A leucine on an exposed helix of the Tir chaperone lies in the middle of the site considered here, between a partly nonpolar strand and a rim of polar and basic side chains.

The target sequence is: MVSHNEVSKLITEVSDLLVDASTFADPNRDSWLFQFTTGLDVIATLEEDRHALAISAELAPLPEADPAELLAYLLKVNQSWAGTGSLRFAMLADTDKTLTLLWDIPVNGLDRRDLFTALTEFAQRAQGWSELLNSGQITMQDLPTELPENSLKV

The starting minibinder, of 70 residues, is: MSPFDPAQAIYERVPEAIEDADHEEKIRLALMGLDALYEMIMKAPTPELREEATMNAELMSEYLDMLEAQ

Backbone model:
Amino acid sequence: MVSHNEVSKLITEVSDLLVDASTFADPNRDSWLFQFTTGLDVIATLEEDRHALAISAELAPLPEADPAELLAYLLKVNQSWAGTGSLRFAMLADTDKTLTLLWDIPVNGLDRRDLFTALTEFAQRAQGWSELLNSGQITMQDLPTELPENSLKV
Amino acid sequence: MSPFDPAQAIYERVPEAIEDADHEEKIRLALMGLDALYEMIMKAPTPELREEATMNAELMSEYLDMLEAQ
């Protein structure tokens, strides 16, 4: 079973490789903040009982125009990712209607290369969604007939 | 077969069906989706599946709230 100390060591090694992010540990929690130079904040939380590192990024507030249509679209995207432990959209209860991207990666067998790849790919995807959602260019769209390649794997 | 699977089958159809529905049918579908998601939360075989269902229920609940405010 992977411990907090083992995960903390991996995160320290990966932070030395992340030239475009600053890394901060929360000493009172099993969580780490990655502040990317793009302005994106990524939080990793170790959930030992699930043997997972839960990775998240706040993307954007709900838009004022057509928020119901956006939520219906995001529910459809979540369904396309369902059951894989892949990316999903959420609104956390204690945030004021802020859309968040979430991803759980397994910690068993997780190494430095896998964690670096996961954080880098997650951050790129979260940045892309944040830019799209904040641009005001969201329109009603059908889901693709195939699963999007934005699913991350470890 | 997990008791989770029948509720999941119901929920899986909801987001697609919403796309072509009128306003009243969207509300009915969102309520049906929420009922299925709550059952999935209660019966989830793993913490991972329970968390996934919880996050989708939060989104569906917000969607329903916005529909009802229109």

That leucine, target Leu75, meets Pro15 from the binder's first helix and Leu59, Met60 and Tyr63 from its third. Around it, binder Asn56 hydrogen-bonds to target Asn78, while binder Glu19 and Glu62 form salt bridges with target Lys76 and Lys97, respectively. All structures and binding outcomes are predictions from a modeled interface, not measurements. Each round edits the parent, meaning the best binder so far, and is ranked against it.

In the first round, the variant with Tyr11 to Phe, Pro15 to Val and Ser61 to Glu is predicted to perform far better than the parent. Phe11 rests against target Leu75 and Gln79, which the tyrosine only grazes. Val15 keeps proline's contacts with target Leu75 and Lys76 and adds Gln79, and binder Asn56 now also meets Leu75. Position 61 stays off the interface. Shedding a hydroxyl and a helix-straining proline plausibly seats the first helix better, though neither is tested alone. All three edits are carried forward.

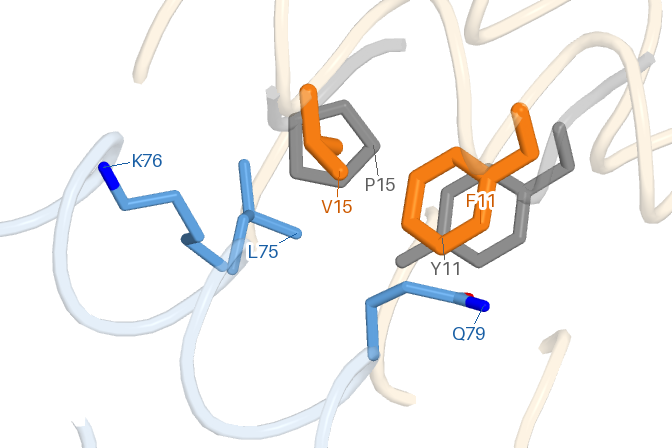
Pro15 to Val and Tyr11 to Phe, with old side chains gray, new ones orange and target Leu75, Lys76 and Gln79 blue. Each close-up shows one of several predicted models, with close polar atoms joined by dashes; a bond that most other predictions lack is treated as absent in the text.

As a result of Val15 to Ala and Asn56 to Arg, predicted affinity decreases sharply. The variant cannot be placed reliably on the target. Alanine would offer less surface to the target helix, and arginine may be too long to reproduce the hydrogen bond to target Asn78.

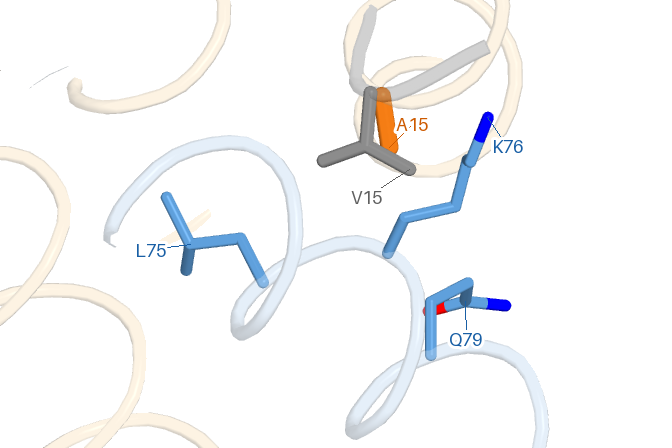
Val15 to Ala, laid onto the parent's pose beside target Leu75, Lys76 and Gln79.

Changing Val15 to Asn and Leu59 to Ile presumably makes the binder far inferior to the parent. Asn15 hydrogen-bonds to target Gln79 but gives up Leu75 and Lys76. Ile59, branched nearer the backbone, touches target Leu71 and Leu75 but no longer reaches Ala90 and Met91 on the strand. Binder Phe11 also loses its packing, suggesting that both helices fit less closely.

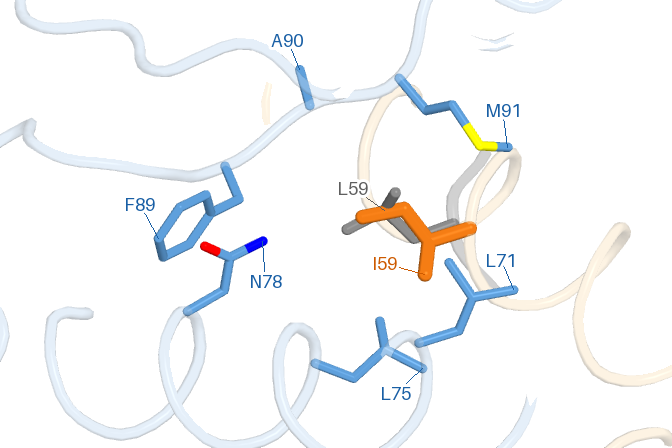
Leu59 to Ile among target Leu71, Leu75, Ala90 and Met91.

The combination of Met32 to Lys, Pro45 to Lys and Met66 to Glu is likely a large setback. Glu66 keeps methionine's contacts with target Pro67 and Ala68 and trades Leu71 for a salt bridge to Lys97, which hardly explains the loss. Neither new lysine, in the second helix or the following loop, engages the target, so the cost may lie in the binder's own fold.

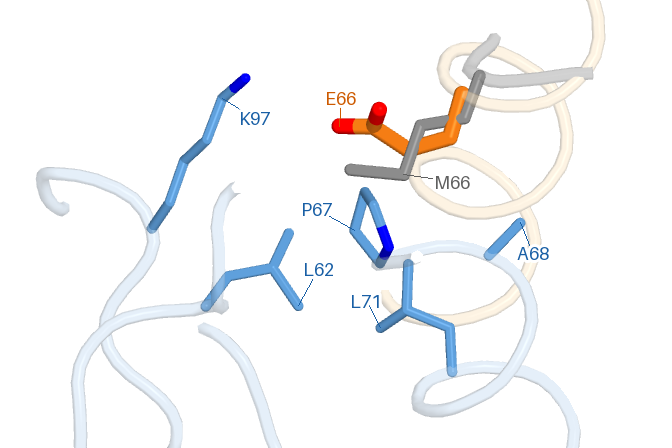
Met66 to Glu near target Pro67, Ala68, Leu71 and Lys97.

The variant with Met55 to Phe and Asn56 to Met is computed to perform far worse than the parent. No dependable complex emerges. In the parent, Met55 lies across target Arg88, Ala90 and Leu102, where a rigid ring may fit poorly, and Met56 lacks the amide that bonds to target Asn78.

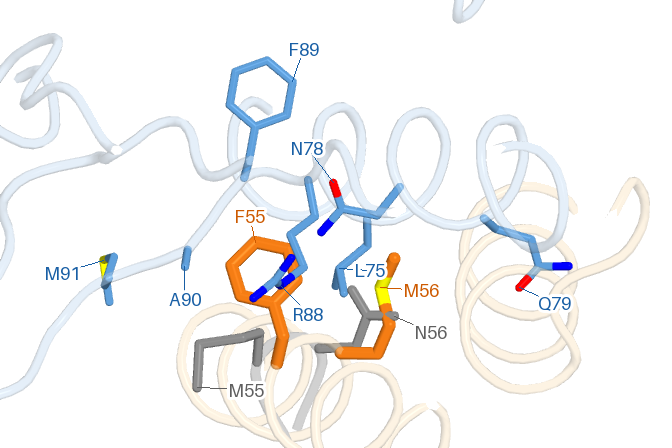
Met55 to Phe and Asn56 to Met, overlaid on the parent's pose near target Asn78, Arg88 and Ala90.

With Phe11 to Arg, Glu12 to Gln and Glu51 to Asp, expected affinity falls steeply. The binder's placement becomes uncertain. Arginine would bring a charge to where Phe11 covers target Leu75, and the shorter Asp51 might miss the salt bridge to target Arg88. Gln12 seems a milder change beside target Gln79.

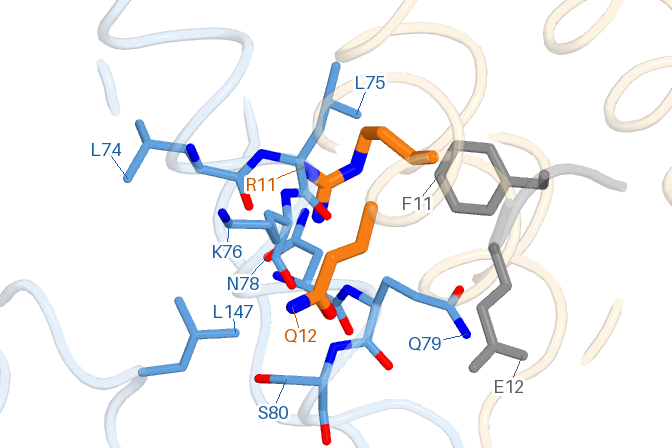
Glu12 to Gln and Phe11 to Arg, set in the parent's pose by target Leu75 and Gln79.

Editing Gln8 to Val and Glu48 to Tyr presumably leaves the binder on par with the parent. Position 8 makes no lasting contact either way. Whereas Glu48 only brushes target Arg50, Tyr48 lies against target Ser86 and Asp104 and hydrogen-bonds to the Gly85 backbone. These peripheral contacts bring no evident gain, and the edits are not kept.

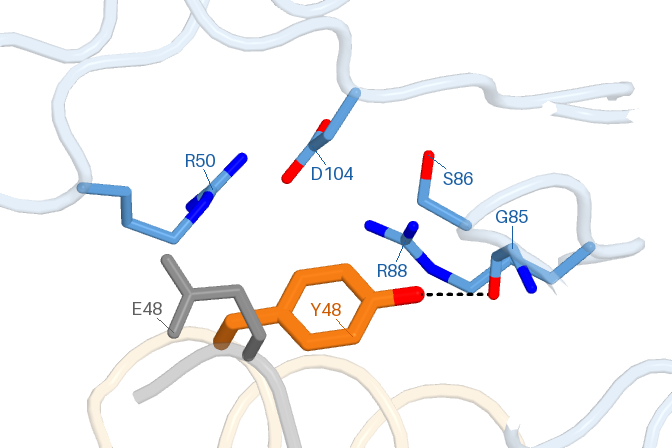
Glu48 to Tyr with target Arg50, Gly85, Ser86 and Asp104.

Combining Met55 to Ala, Leu59 to Gly and Met66 to Glu is likely a severe setback. Three large nonpolar side chains leave the third helix, and no convincing binding mode remains. Glycine would both vacate the space against target Leu75, Ala90 and Met91 and loosen the helix, but this round alone cannot apportion the loss.

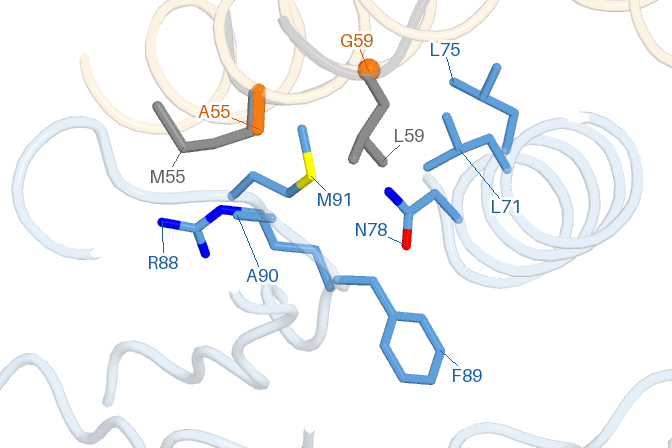
Leu59 to Gly and Met55 to Ala, superimposed on the parent's pose near target Leu75, Arg88 and Ala90.

The variant with Glu52 to Asp and Met60 to Gly is predicted to fare far worse than the parent. Asp52 turns a marginal contact with target Arg88 into a salt bridge, but Gly60 scarcely reaches target Leu75, which methionine covers. Lost packing and a more flexible helix probably outweigh the new charge pair.

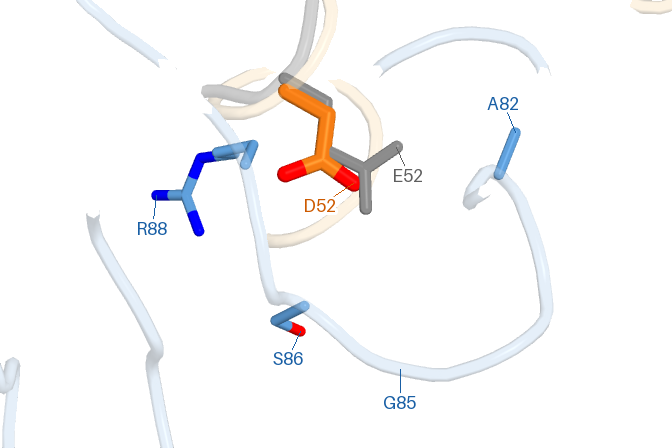
Glu52 to Asp beside target Ser86 and Arg88.

After Pro6 to Lys and Asn56 to Arg, modeled affinity drops greatly. The complex is poorly defined. Pro6, early in the first helix, has no stable target contact in the parent, so suspicion falls again on arginine replacing the compact partner of target Asn78.

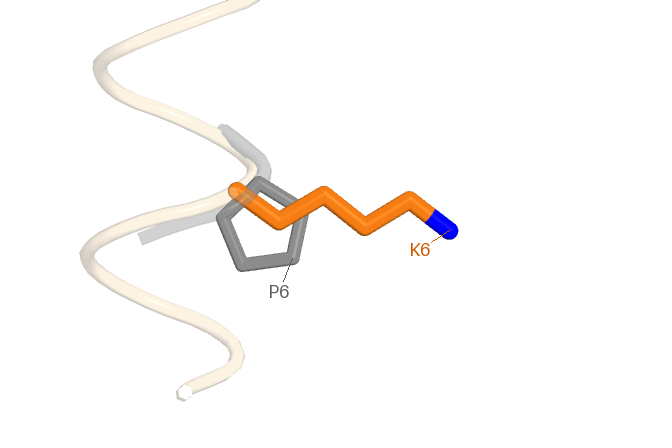
Pro6 to Lys on the parent's pose, with no target residue close enough to draw.

Changing Phe11 to Asp and Ile18 to Met presumably makes the binder much inferior to the parent. No trustworthy pose is found. Ile18 only skims target Ala72, so the likelier cause is the exchange of an aromatic ring for a carboxylate, which is costly to bury against target Leu75.

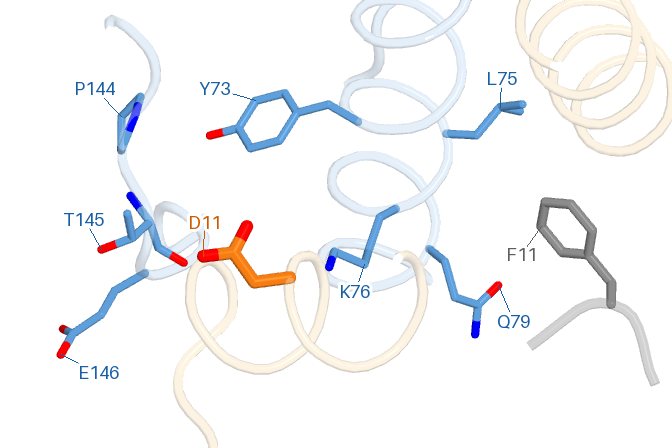
Phe11 to Asp, laid onto the parent's pose near target Leu75, Lys76 and Gln79.

The set of Glu39 to Phe, Met55 to Ala and Met66 to Glu is likely a major setback. The binder finds no settled position. The two methionines contact the target strand and the region around target Pro67, respectively, whereas Glu39, in the second helix, has no steady contact to lose.

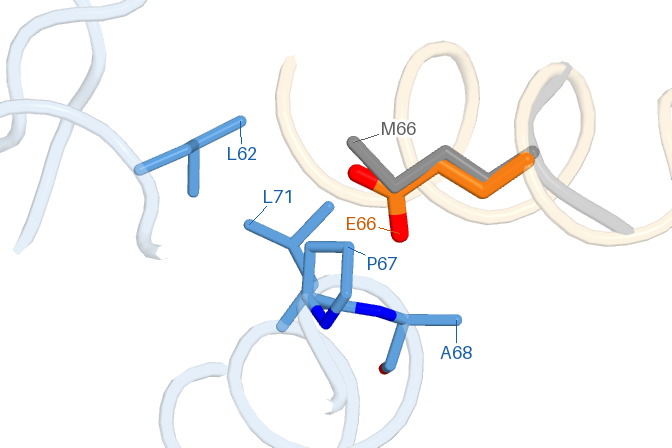
Met66 to Glu, overlaid on the parent's pose by target Leu62, Pro67, Ala68 and Leu71.

The variant with only Met55 to Ala and Met66 to Glu is predicted to perform better than the parent. Ala55 still meets target Arg88 and Ala90, though not Leu102. Glu66 keeps target Pro67 and Ala68, exchanges Leu71 for Leu62 and pairs with Lys97, a plausible benefit of an acid at this rim. Binder Glu62 also gains target Leu62, while binder Phe11 loses target Gln79. Both edits are carried forward and share the credit.

This result also clarifies two earlier rounds. Adding either Leu59 to Gly or Glu39 to Phe to the same pair turns a predicted gain into a large loss. Contacts can account for the first but not the second.

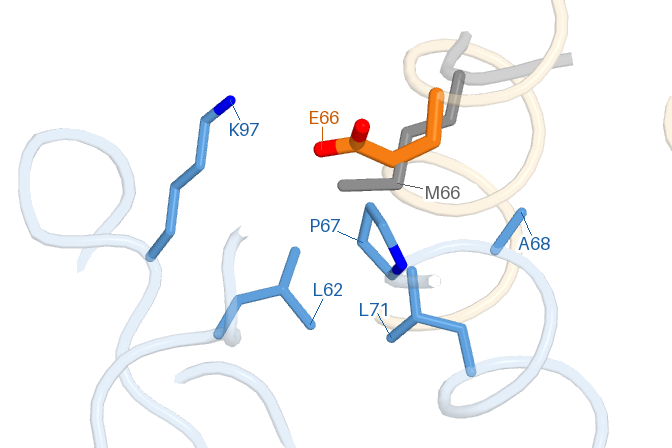
Met66 to Glu with target Leu62, Pro67, Ala68 and Lys97.

As a result of Val15 to Tyr, Arg50 to Asp and Glu58 to Tyr, computed affinity falls far below that of the new parent. The model yields no reliable arrangement. Binder Arg50 and Glu58 hardly touch the target in the parent, but Val15 sits against target Lys76 and Gln79, where tyrosine may be too bulky.

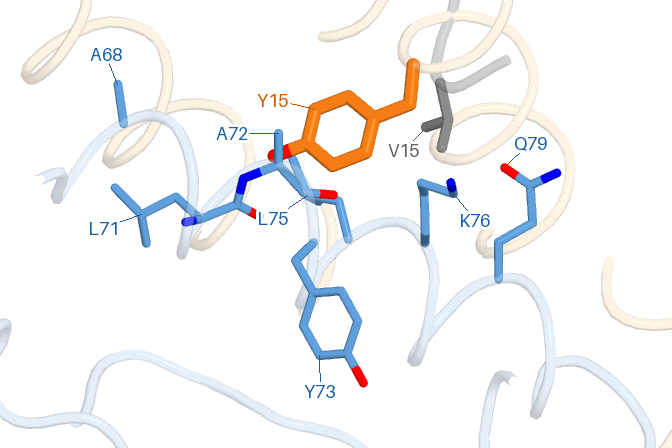
Val15 to Tyr, set in the parent's pose against target Leu75, Lys76 and Gln79.

Editing Leu31 to Lys, Met40 to Arg and Asn56 to Trp presumably makes the binder far inferior to the parent. Its orientation is unresolved. Tryptophan would probably crowd target Leu75 and Asn78, and the two new charges replace nonpolar second-helix residues that lie off the interface and may support the fold.

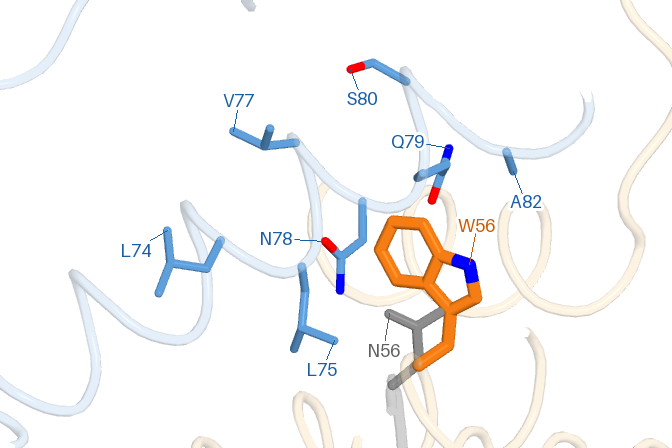
Asn56 to Trp, superimposed on the parent's pose near target Leu75, Asn78 and Gln79.

Together, Val15 to Ala, Leu31 to Lys and Leu59 to Gly are likely a heavy setback. No credible complex forms. In this parent Leu59 nestles among target Leu74, Leu75, Phe89 and Ala90, and its removal, already costly once, could suffice as an explanation.

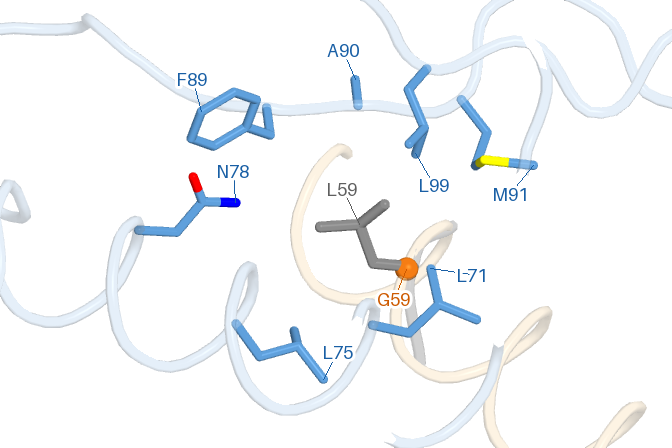
Leu59 to Gly, laid onto the parent's pose among target Leu75, Phe89 and Ala90.

The variant with Val15 to Ile, Glu19 to Tyr and Leu59 to Lys is expected to perform far worse than the parent. Its placement is doubtful, but lysine would put a charge into the nonpolar patch that Leu59 occupies, and Tyr19 cannot keep the salt bridge to target Lys76. The effect of the conservative Ile15 cannot be separated.

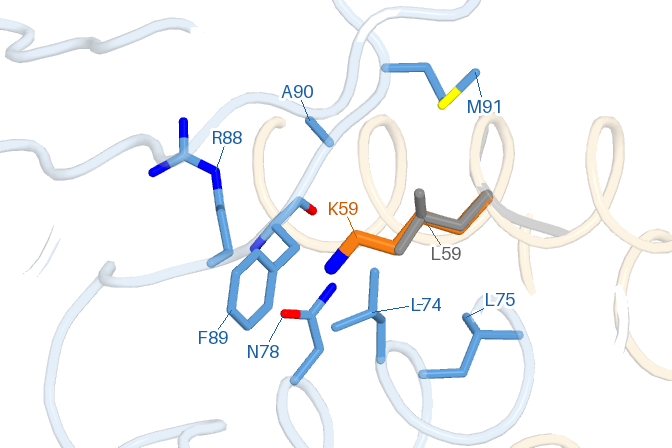
Leu59 to Lys, overlaid on the parent's pose among target Leu74, Leu75, Phe89 and Ala90.

With Glu12 to Asp and Glu52 to Phe, predicted affinity holds. Asp12 stays against target Gln79 and adds a backbone hydrogen bond. Phe52 lies on target Asn78, Ala82 and Arg88, where glutamate makes only glancing contacts. The extra packing brings no clear advantage, and the parent is retained.

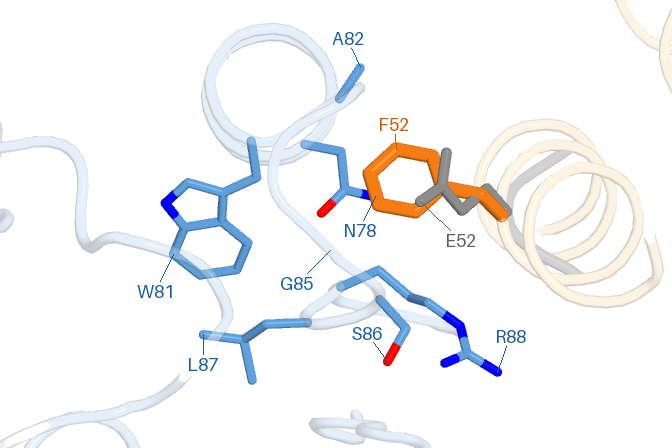
Glu52 to Phe beside target Asn78, Ala82 and Arg88.

Changing Ile18 to Leu and Glu58 to Ile presumably leaves the binder level with the parent. Position 18 remains at the fringe of target Ala72. Ile58 makes firmer contact with target Met91, while binder Glu66 loses target Leu62, and these small shifts may cancel. Neither edit is kept.

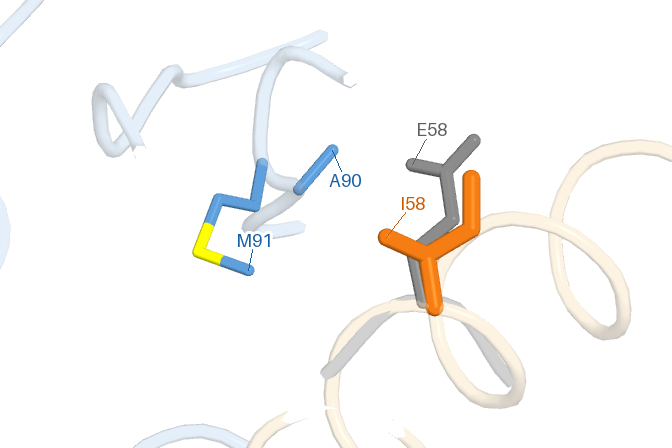
Glu58 to Ile next to target Ala90 and Met91.

The best design overall therefore carries Tyr11 to Phe, Pro15 to Val, Met55 to Ala, Ser61 to Glu and Met66 to Glu. Its interface is modeled with confidence, and it is predicted to bind far better than the start.

Its sequence is: MSPFDPAQAIFERVVEAIEDADHEEKIRLALMGLDALYEMIMKAPTPELREEATANAELMEEYLDELEAQ

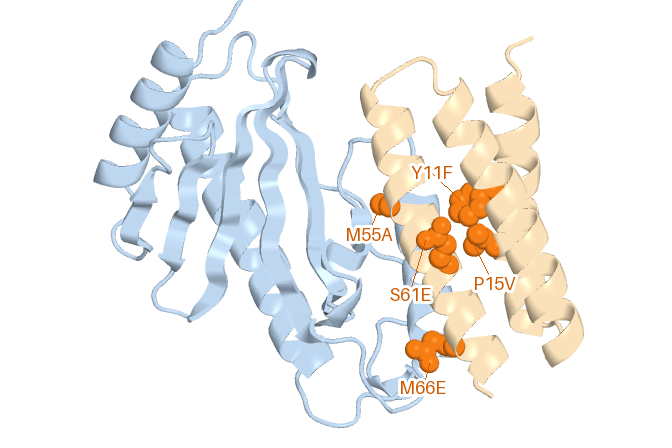
The final complex, with the target pale blue, the binder pale orange and side chains that differ from the start as orange spheres.

The predictions favor a binder that surrounds target Leu75 with well-fitted nonpolar side chains: leucine at 59, which also reaches the strand, methionine at 60 and phenylalanine at 11, with a compact valine nearby at 15. They favor a small amide at 56 for target Asn78, and accept alanine at 55 when it accompanies Glu66. At the rim, binder Glu19 pairs with target Lys76, and binder Glu62 and Glu66 with target Lys97. Most of these preferences are inferred from grouped edits, and the roles of binder Glu62 and Tyr63, the latter lying along the target helix, rest on contacts alone.

The same predictions argue against charge at binder positions 11 and 59, glycine at 59 or 60, an aromatic ring at 15 and long side chains at 56. Added peripheral contacts at 48, 52 and 58 appear to offer little, and positions away from the target are not automatically free to change, as Glu39 to Phe shows.